Researcher: The target is a bacterial glycosyltransferase family 2 protein: MTEQHPLVSIVIPCYNHAQFVQETIQSVIDQDYENIELIIIDDGSKDNSVEVIQEMIPACEERFVRFEFRYRPNKGLCATLNEALEWCEGEYFSPIASDDILISHKTRKQVCL

The starting antibody Fv, numbered sequentially along each chain, is: VH: EVQLVESGGGLVKPGGSLKLSCTASGFRFSKQQMSWVRQTPEKRLEWVAFISERSSEIYYPDTVKGRFTISRDNAENTLYLQMSSLKSEDTAIYYCARGGYNGFDYWGLGTTLTVSS VL: DIQMTQSPSSLSASLGGRVTITCKASQDIDKYLAWYQHKPGKGPRLLIHYASLLGPGIPSRFSGSGSGRDYSFSISNLEPEDVATYYCLQLYSSPSFGAGTKLELK

Modeller: Every structure and binding outcome here is a computational prediction, not an assay result.

Researcher: Marking the binder's heavy and light chains H: and L:, and leaving target residues unprefixed, what does H:p.Arg28Tyr do?

Modeller: It ranks about level with the parent, the best design so far, which stays. In CDR-H1, H:Arg28 forms a salt bridge with Glu89 but sits near the like-charged Arg66. Tyrosine makes no steady contact, so losing an attraction and a repulsion may cancel out.

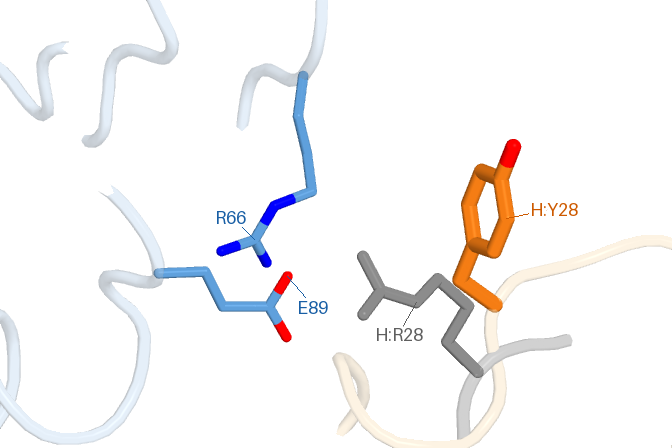
H:p.Arg28Tyr near Arg66 and Glu89, with the old side chain gray, the new one orange and target residues blue. Only one of the repeated predictions is pictured each time, with dashes for its possible hydrogen bonds; the text goes by what most predictions agree on, which may be fewer bonds.

Researcher: What about H:p.Tyr59Glu/H:p.Tyr101Phe/L:p.Tyr32Arg?

Modeller: This candidate ranks lower. In CDR-L1, L:Tyr32 lies against Tyr71, Arg72 and Pro73 and hydrogen-bonds to the Arg72 backbone; arginine turns to Gly44 and Ser45 instead. In CDR-H3, H:Phe101 loses tyrosine's hydrogen bond to Lys75 and its packing on Arg72 and Glu83. H:Glu59 gives up only a faint Lys75 contact.

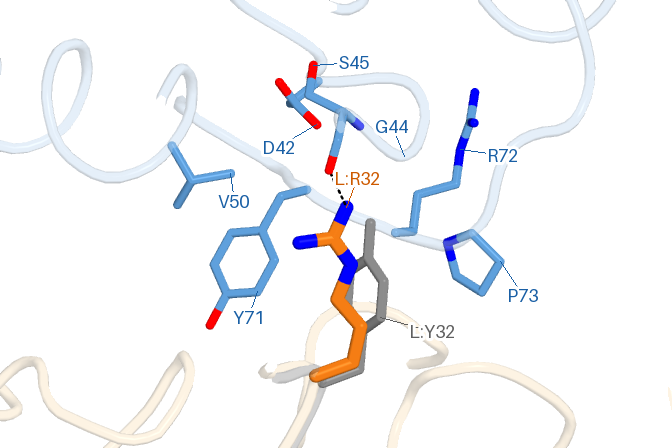
L:p.Tyr32Arg with Gly44, Ser45, Tyr71, Arg72 and Pro73.

Researcher: And H:p.Arg28Trp/H:p.Glu57Trp/H:p.Tyr101Arg?

Modeller: It is predicted to diminish binding sharply, and no reliable pose emerges. The salt bridges from H:Arg28 to Glu89 and H:Glu57 to Lys75 are removed, and a positive charge replaces a ring beside Arg72 and Lys75, which plausibly repels them.

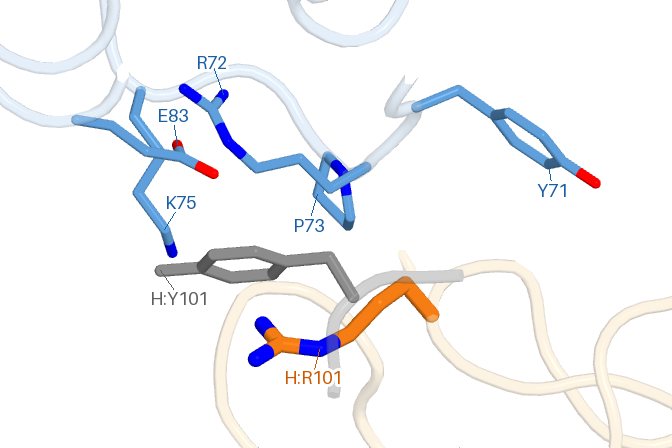
H:p.Tyr101Arg with Arg72, Lys75 and Glu83.

Researcher: How does H:p.Asn102Gln fare?

Modeller: Its rank is essentially unchanged, so the parent stays. The longer CDR-H3 amide keeps the packing on Arg70 and Tyr71 and the hydrogen bond to the Tyr71 backbone. The bond to the Phe69 backbone and H:Gln33's contact with Arg70 disappear, apparently at little cost.

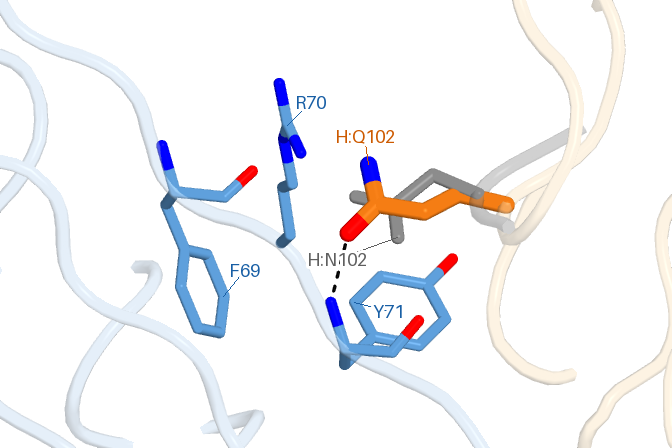
H:p.Asn102Gln beside Phe69, Arg70 and Tyr71.

Researcher: What happens with H:p.Arg28Asn/H:p.Ser56Ile/L:p.Asp30Gln?

Modeller: It is expected neither to help nor to hurt, and is not kept. H:Asn28 loses the Glu89 salt bridge, L:Gln30 loses the one to Lys46, and H:Ile56 rests against Glu86 where serine made a hydrogen bond. These polar contacts seem dispensable.

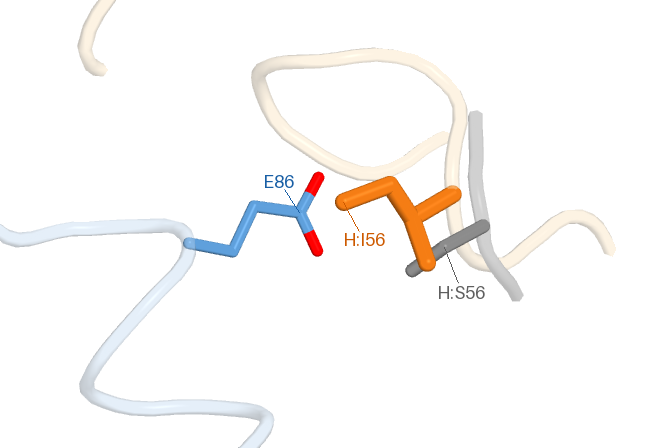
H:p.Ser56Ile beside Glu86.

Researcher: Take H:p.Tyr59Trp/L:p.Tyr50Ser/L:p.Leu91Asp.

Modeller: That ranks far lower, with no trustworthy pose. In CDR-L2, L:Tyr50 covers Val50, Glu51 and Tyr71, which serine is probably too small to do. H:Tyr59 and L:Leu91 only graze Lys75 and Pro73 respectively, though added bulk or charge there could also contribute.

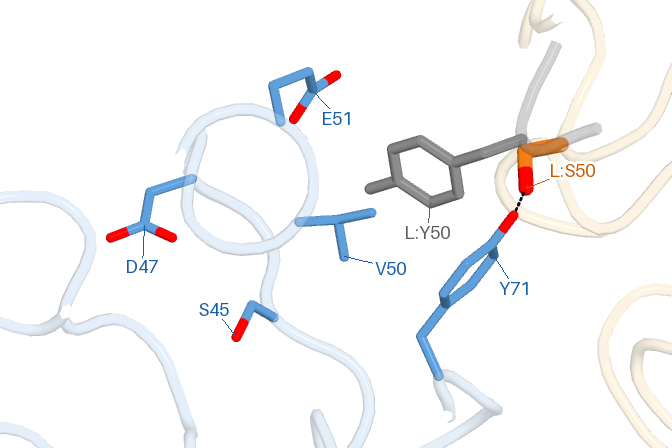
L:p.Tyr50Ser with Val50, Glu51 and Tyr71.

Researcher: How about H:p.Asn102Thr/L:p.Asp30Ser/L:p.Tyr32Phe?

Modeller: These substitutions are expected to hurt. L:Phe32 keeps the ring packing but has no hydroxyl for the Arg72 backbone. L:Ser30 loses the Lys46 salt bridge, and H:Thr102 holds Tyr71 while releasing Phe69 and Arg70.

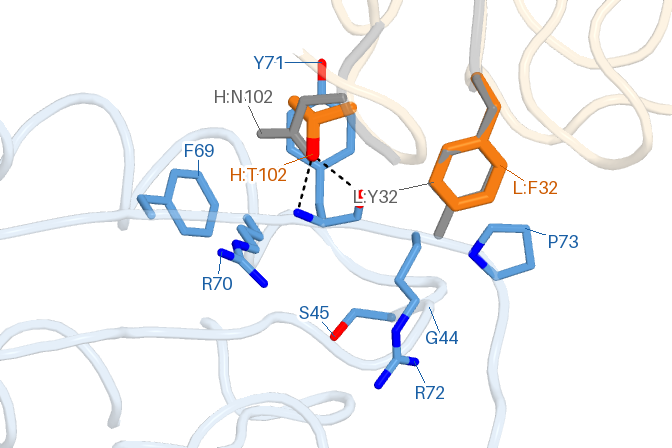
L:p.Tyr32Phe and H:p.Asn102Thr around Phe69 through Pro73.

Researcher: And H:p.Gln33Glu/H:p.Tyr101Val/L:p.Leu91Thr?

Modeller: The candidate ranks below the parent. H:Glu33 gains a salt bridge to Arg70 but approaches the like-charged Glu83. H:Val101 touches Arg70 and Arg72 while losing Lys75 and Glu83, and L:Thr91 still only brushes Pro73. The new charge clash or the missing tyrosine could be responsible.

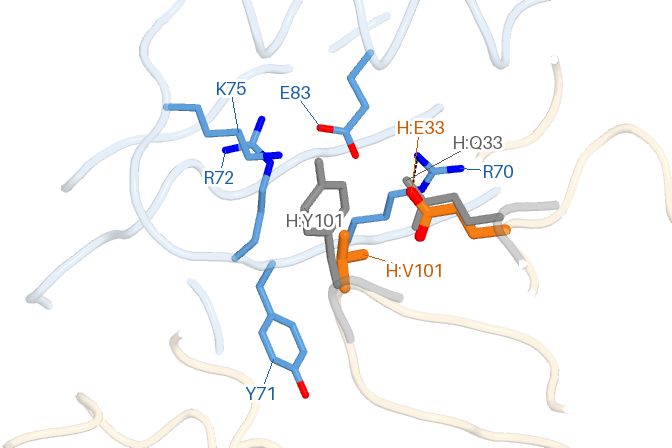
H:p.Tyr101Val and H:p.Gln33Glu with Arg70, Arg72, Lys75 and Glu83.

Researcher: What does H:p.Asn102Thr do alone?

Modeller: Predicted binding is about the same, and the parent stays. Threonine still packs on Tyr71 and bonds to its backbone. The earlier drop with this substitution therefore probably involves the light chain, and since another candidate tolerates losing L:Asp30, the L:Tyr32 hydroxyl is the likelier cause.

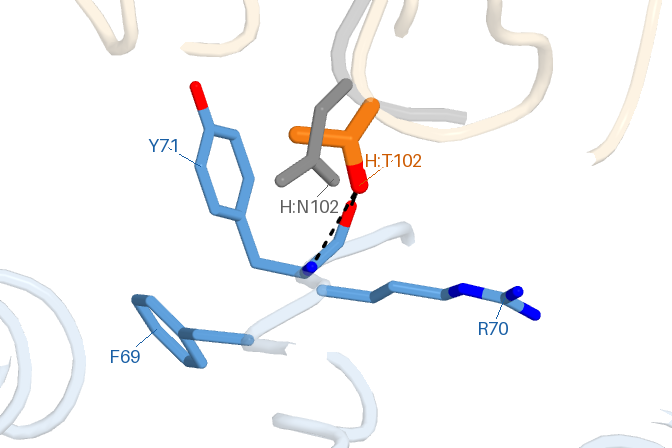
H:p.Asn102Thr beside Phe69, Arg70 and Tyr71.

Researcher: Consider H:p.Lys31Tyr/H:p.Asn102Leu/L:p.His49Phe.

Modeller: It ranks much lower. H:Leu102 and the framework residue L:Phe49 keep packing on Tyr71, but neither side chain can hydrogen-bond to it. H:Tyr31 trades lysine's bond to the Glu86 backbone for one to Glu89, while H:Arg28 loses its salt bridge and H:Gln33 leaves Arg70. Stripping polar partners from Tyr71 may matter, though nothing isolates that.

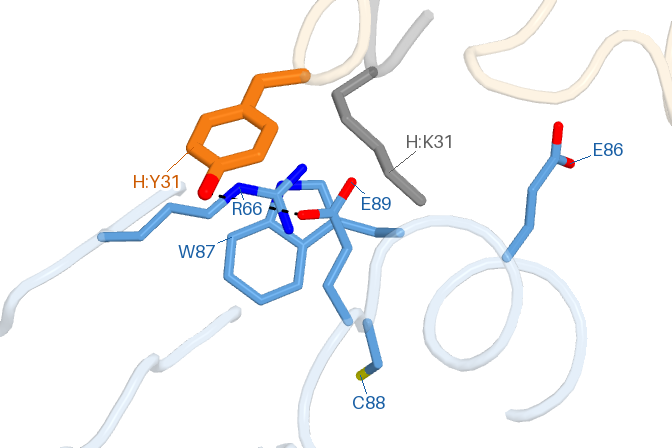
H:p.Lys31Tyr with Arg66, Glu86 and Glu89.

Researcher: What about H:p.Glu53Pro?

Modeller: It is predicted to boost binding and becomes the parent. In CDR-H2, H:Glu53 bridges to Arg70 but crowds the like-charged Glu86, which proline only skims. H:Lys31 gains a backbone hydrogen bond to Arg70 and H:Arg28 packs on Arg66, while H:Gln33, H:Ser52 and H:Tyr101 shed contacts. Relieved repulsion, perhaps with a stiffer loop, seems to outweigh the losses.

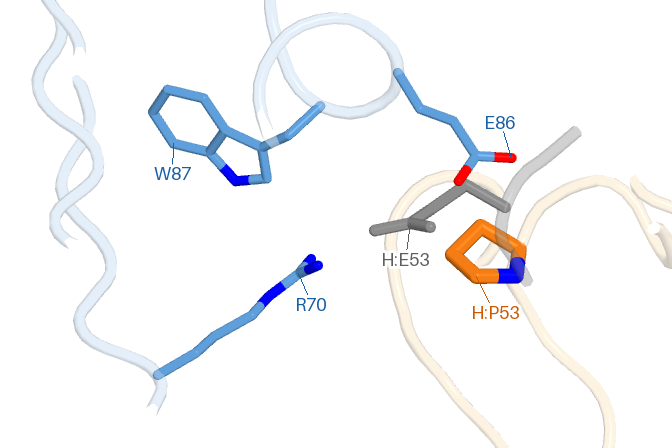
H:p.Glu53Pro with Arg70, Glu86 and Trp87.

Researcher: And L:p.Tyr50Arg on that parent?

Modeller: It ranks lower, despite a new salt bridge to Glu51. Arginine keeps the Val50 and Tyr71 contacts, and H:Arg54 gains a bond to the Glu86 backbone, but H:Lys31 loses its bond to Arg70. A flexible charged chain may cover this patch less well than a ring.

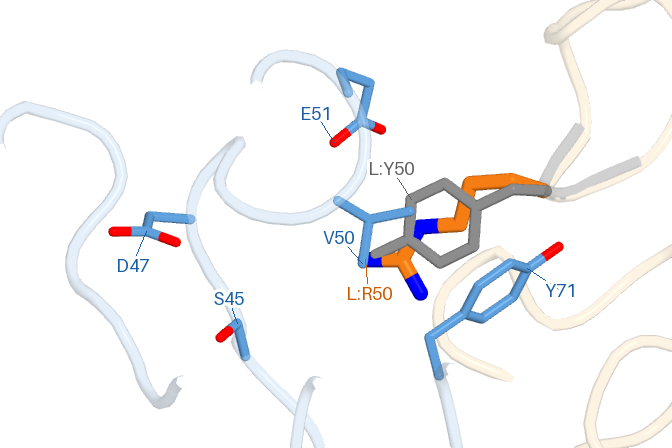
L:p.Tyr50Arg with Val50, Glu51 and Tyr71.

Researcher: How does H:p.Arg28Phe/L:p.Tyr32Ala/L:p.Tyr50Leu compare?

Modeller: It is expected to hurt badly, and its pose is uncertain. Both light-chain rings that meet Tyr71 are removed, along with the Glu89 salt bridge. Other candidates tolerate replacing H:Arg28, so the rings are the main suspects.

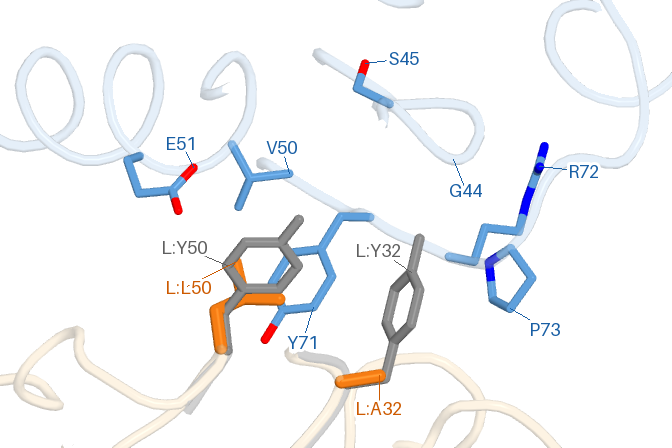
L:p.Tyr50Leu and L:p.Tyr32Ala, overlaid on the parent's pose, near Val50, Tyr71 and Pro73.

Researcher: What of H:p.Gly103Pro/L:p.Asp30Glu/L:p.Leu53Phe?

Modeller: This candidate ranks higher and is carried forward. H:Pro103 packs on Tyr71 where glycine offers no steady contact, L:Phe53 extends leucine's Gln54 contact to Val50 and Glu51, and L:Glu30 keeps the Lys46 salt bridge. H:Asn102 lets go of Phe69 and Tyr71, and L:Tyr50 of Glu51. Added nonpolar packing may explain the gain, but no substitution earns sole credit.

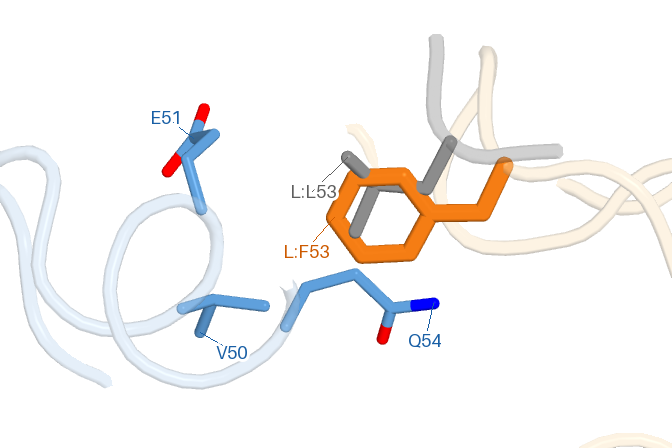
L:p.Leu53Phe against Val50, Glu51 and Gln54.

Researcher: And L:p.Tyr32Trp?

Modeller: Predicted binding diminishes steeply. Tryptophan keeps the packing on Tyr71, Arg72 and Pro73 and adds Gly44, but loses the hydrogen bond to the Arg72 backbone. That again points to the hydroxyl, although the contacts alone hardly explain so large a fall; the bulkier ring may also fit poorly.

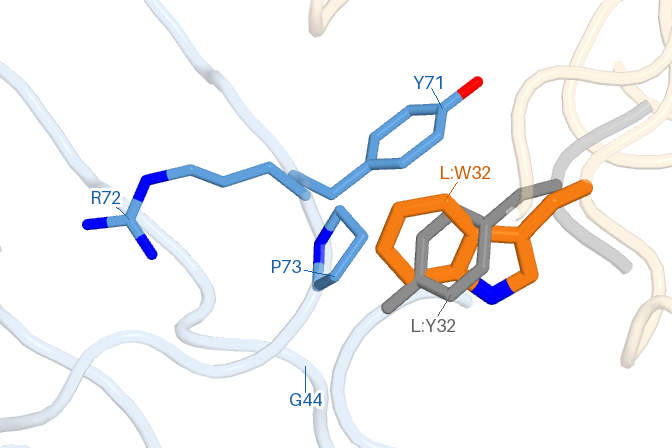
L:p.Tyr32Trp with Gly44, Tyr71, Arg72 and Pro73.

Researcher: What does H:p.Arg54Ser/H:p.Asn102Gln/L:p.Tyr50Trp give?

Modeller: It is expected to help and becomes the parent. L:Trp50 retains Val50 and Tyr71 while packing on and hydrogen-bonding to Glu51. H:Ser54 keeps the backbone bond to Glu86 and swaps arginine's packing for a side-chain bond. H:Gln102, neutral alone in the starting design, restores the bond to the Tyr71 backbone. Any of these could contribute.

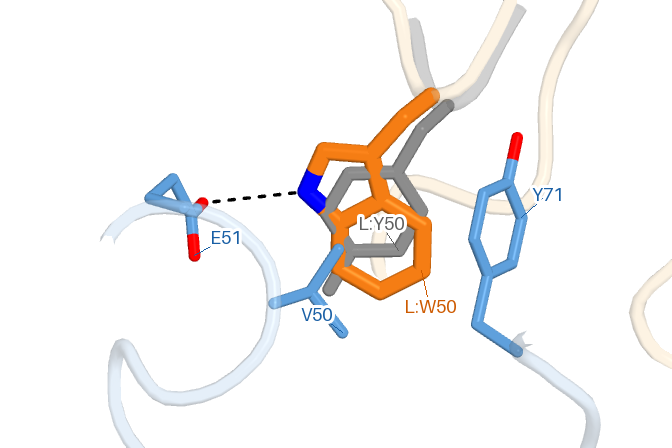
L:p.Tyr50Trp against Val50, Glu51 and Tyr71.

Researcher: And L:p.Tyr32Glu/L:p.His49Arg/L:p.Trp50Ile?

Modeller: It ranks far below the parent, without a dependable pose. All three original residues pack on Tyr71 and make hydrogen bonds to it or to Arg72. Replacing their rings with charged or branched chains probably dismantles that site.

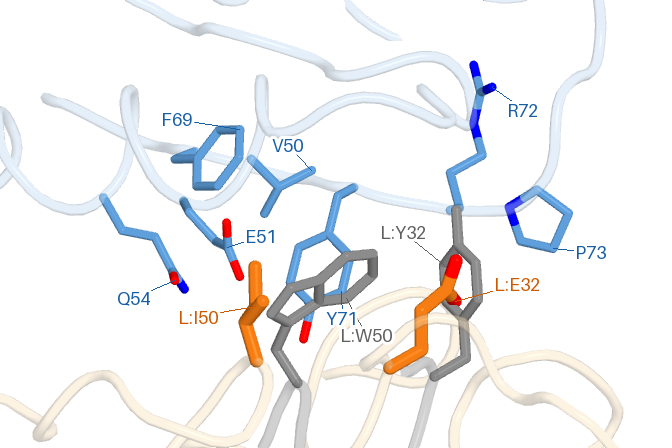
L:p.Trp50Ile and L:p.Tyr32Glu near Val50, Glu51, Tyr71 and Pro73.

Researcher: Which design is best overall?

Modeller: The one carrying H:p.Glu53Pro/H:p.Arg54Ser/H:p.Asn102Gln/H:p.Gly103Pro/L:p.Asp30Glu/L:p.Tyr50Trp/L:p.Leu53Phe ranks far higher than the start, with a confidently predicted interface: VH: EVQLVESGGGLVKPGGSLKLSCTASGFRFSKQQMSWVRQTPEKRLEWVAFISPSSSEIYYPDTVKGRFTISRDNAENTLYLQMSSLKSEDTAIYYCARGGYQPFDYWGLGTTLTVSS VL: DIQMTQSPSSLSASLGGRVTITCKASQDIEKYLAWYQHKPGKGPRLLIHWASFLGPGIPSRFSGSGSGRDYSFSISNLEPEDVATYYCLQLYSSPSFGAGTKLELK

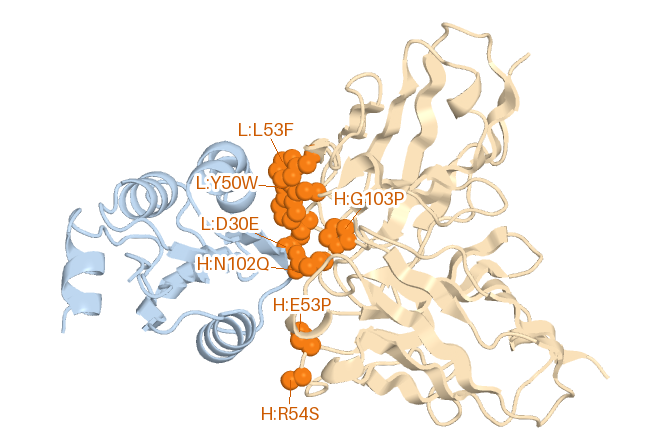
The final complex, with the target pale blue, the binder pale orange and changed side chains as orange spheres.

Researcher: So what does this target want from a binder?

Modeller: The predictions favor surrounding Tyr71 through Pro73 with rings and hydrogen bonds. They favor tyrosine specifically at L:32, tryptophan or tyrosine at L:50, and a small or mid-sized polar side chain at H:102 that reaches the Tyr71 backbone. L:His49 and H:Tyr101 look worth keeping, while H:Pro103 and L:Phe53 add packing, though all four are judged only in combinations. Near Glu86, the best design uses uncharged H:Pro53 and H:Ser54. The salt bridges from H:28 and L:30 appear optional.

The predictions argue against an acid crowding Glu86, removing the light-chain rings, and giving up the hydrogen bond from L:Tyr32 for more bulk. A new salt bridge at the cost of a well-packed ring is also expected to hurt.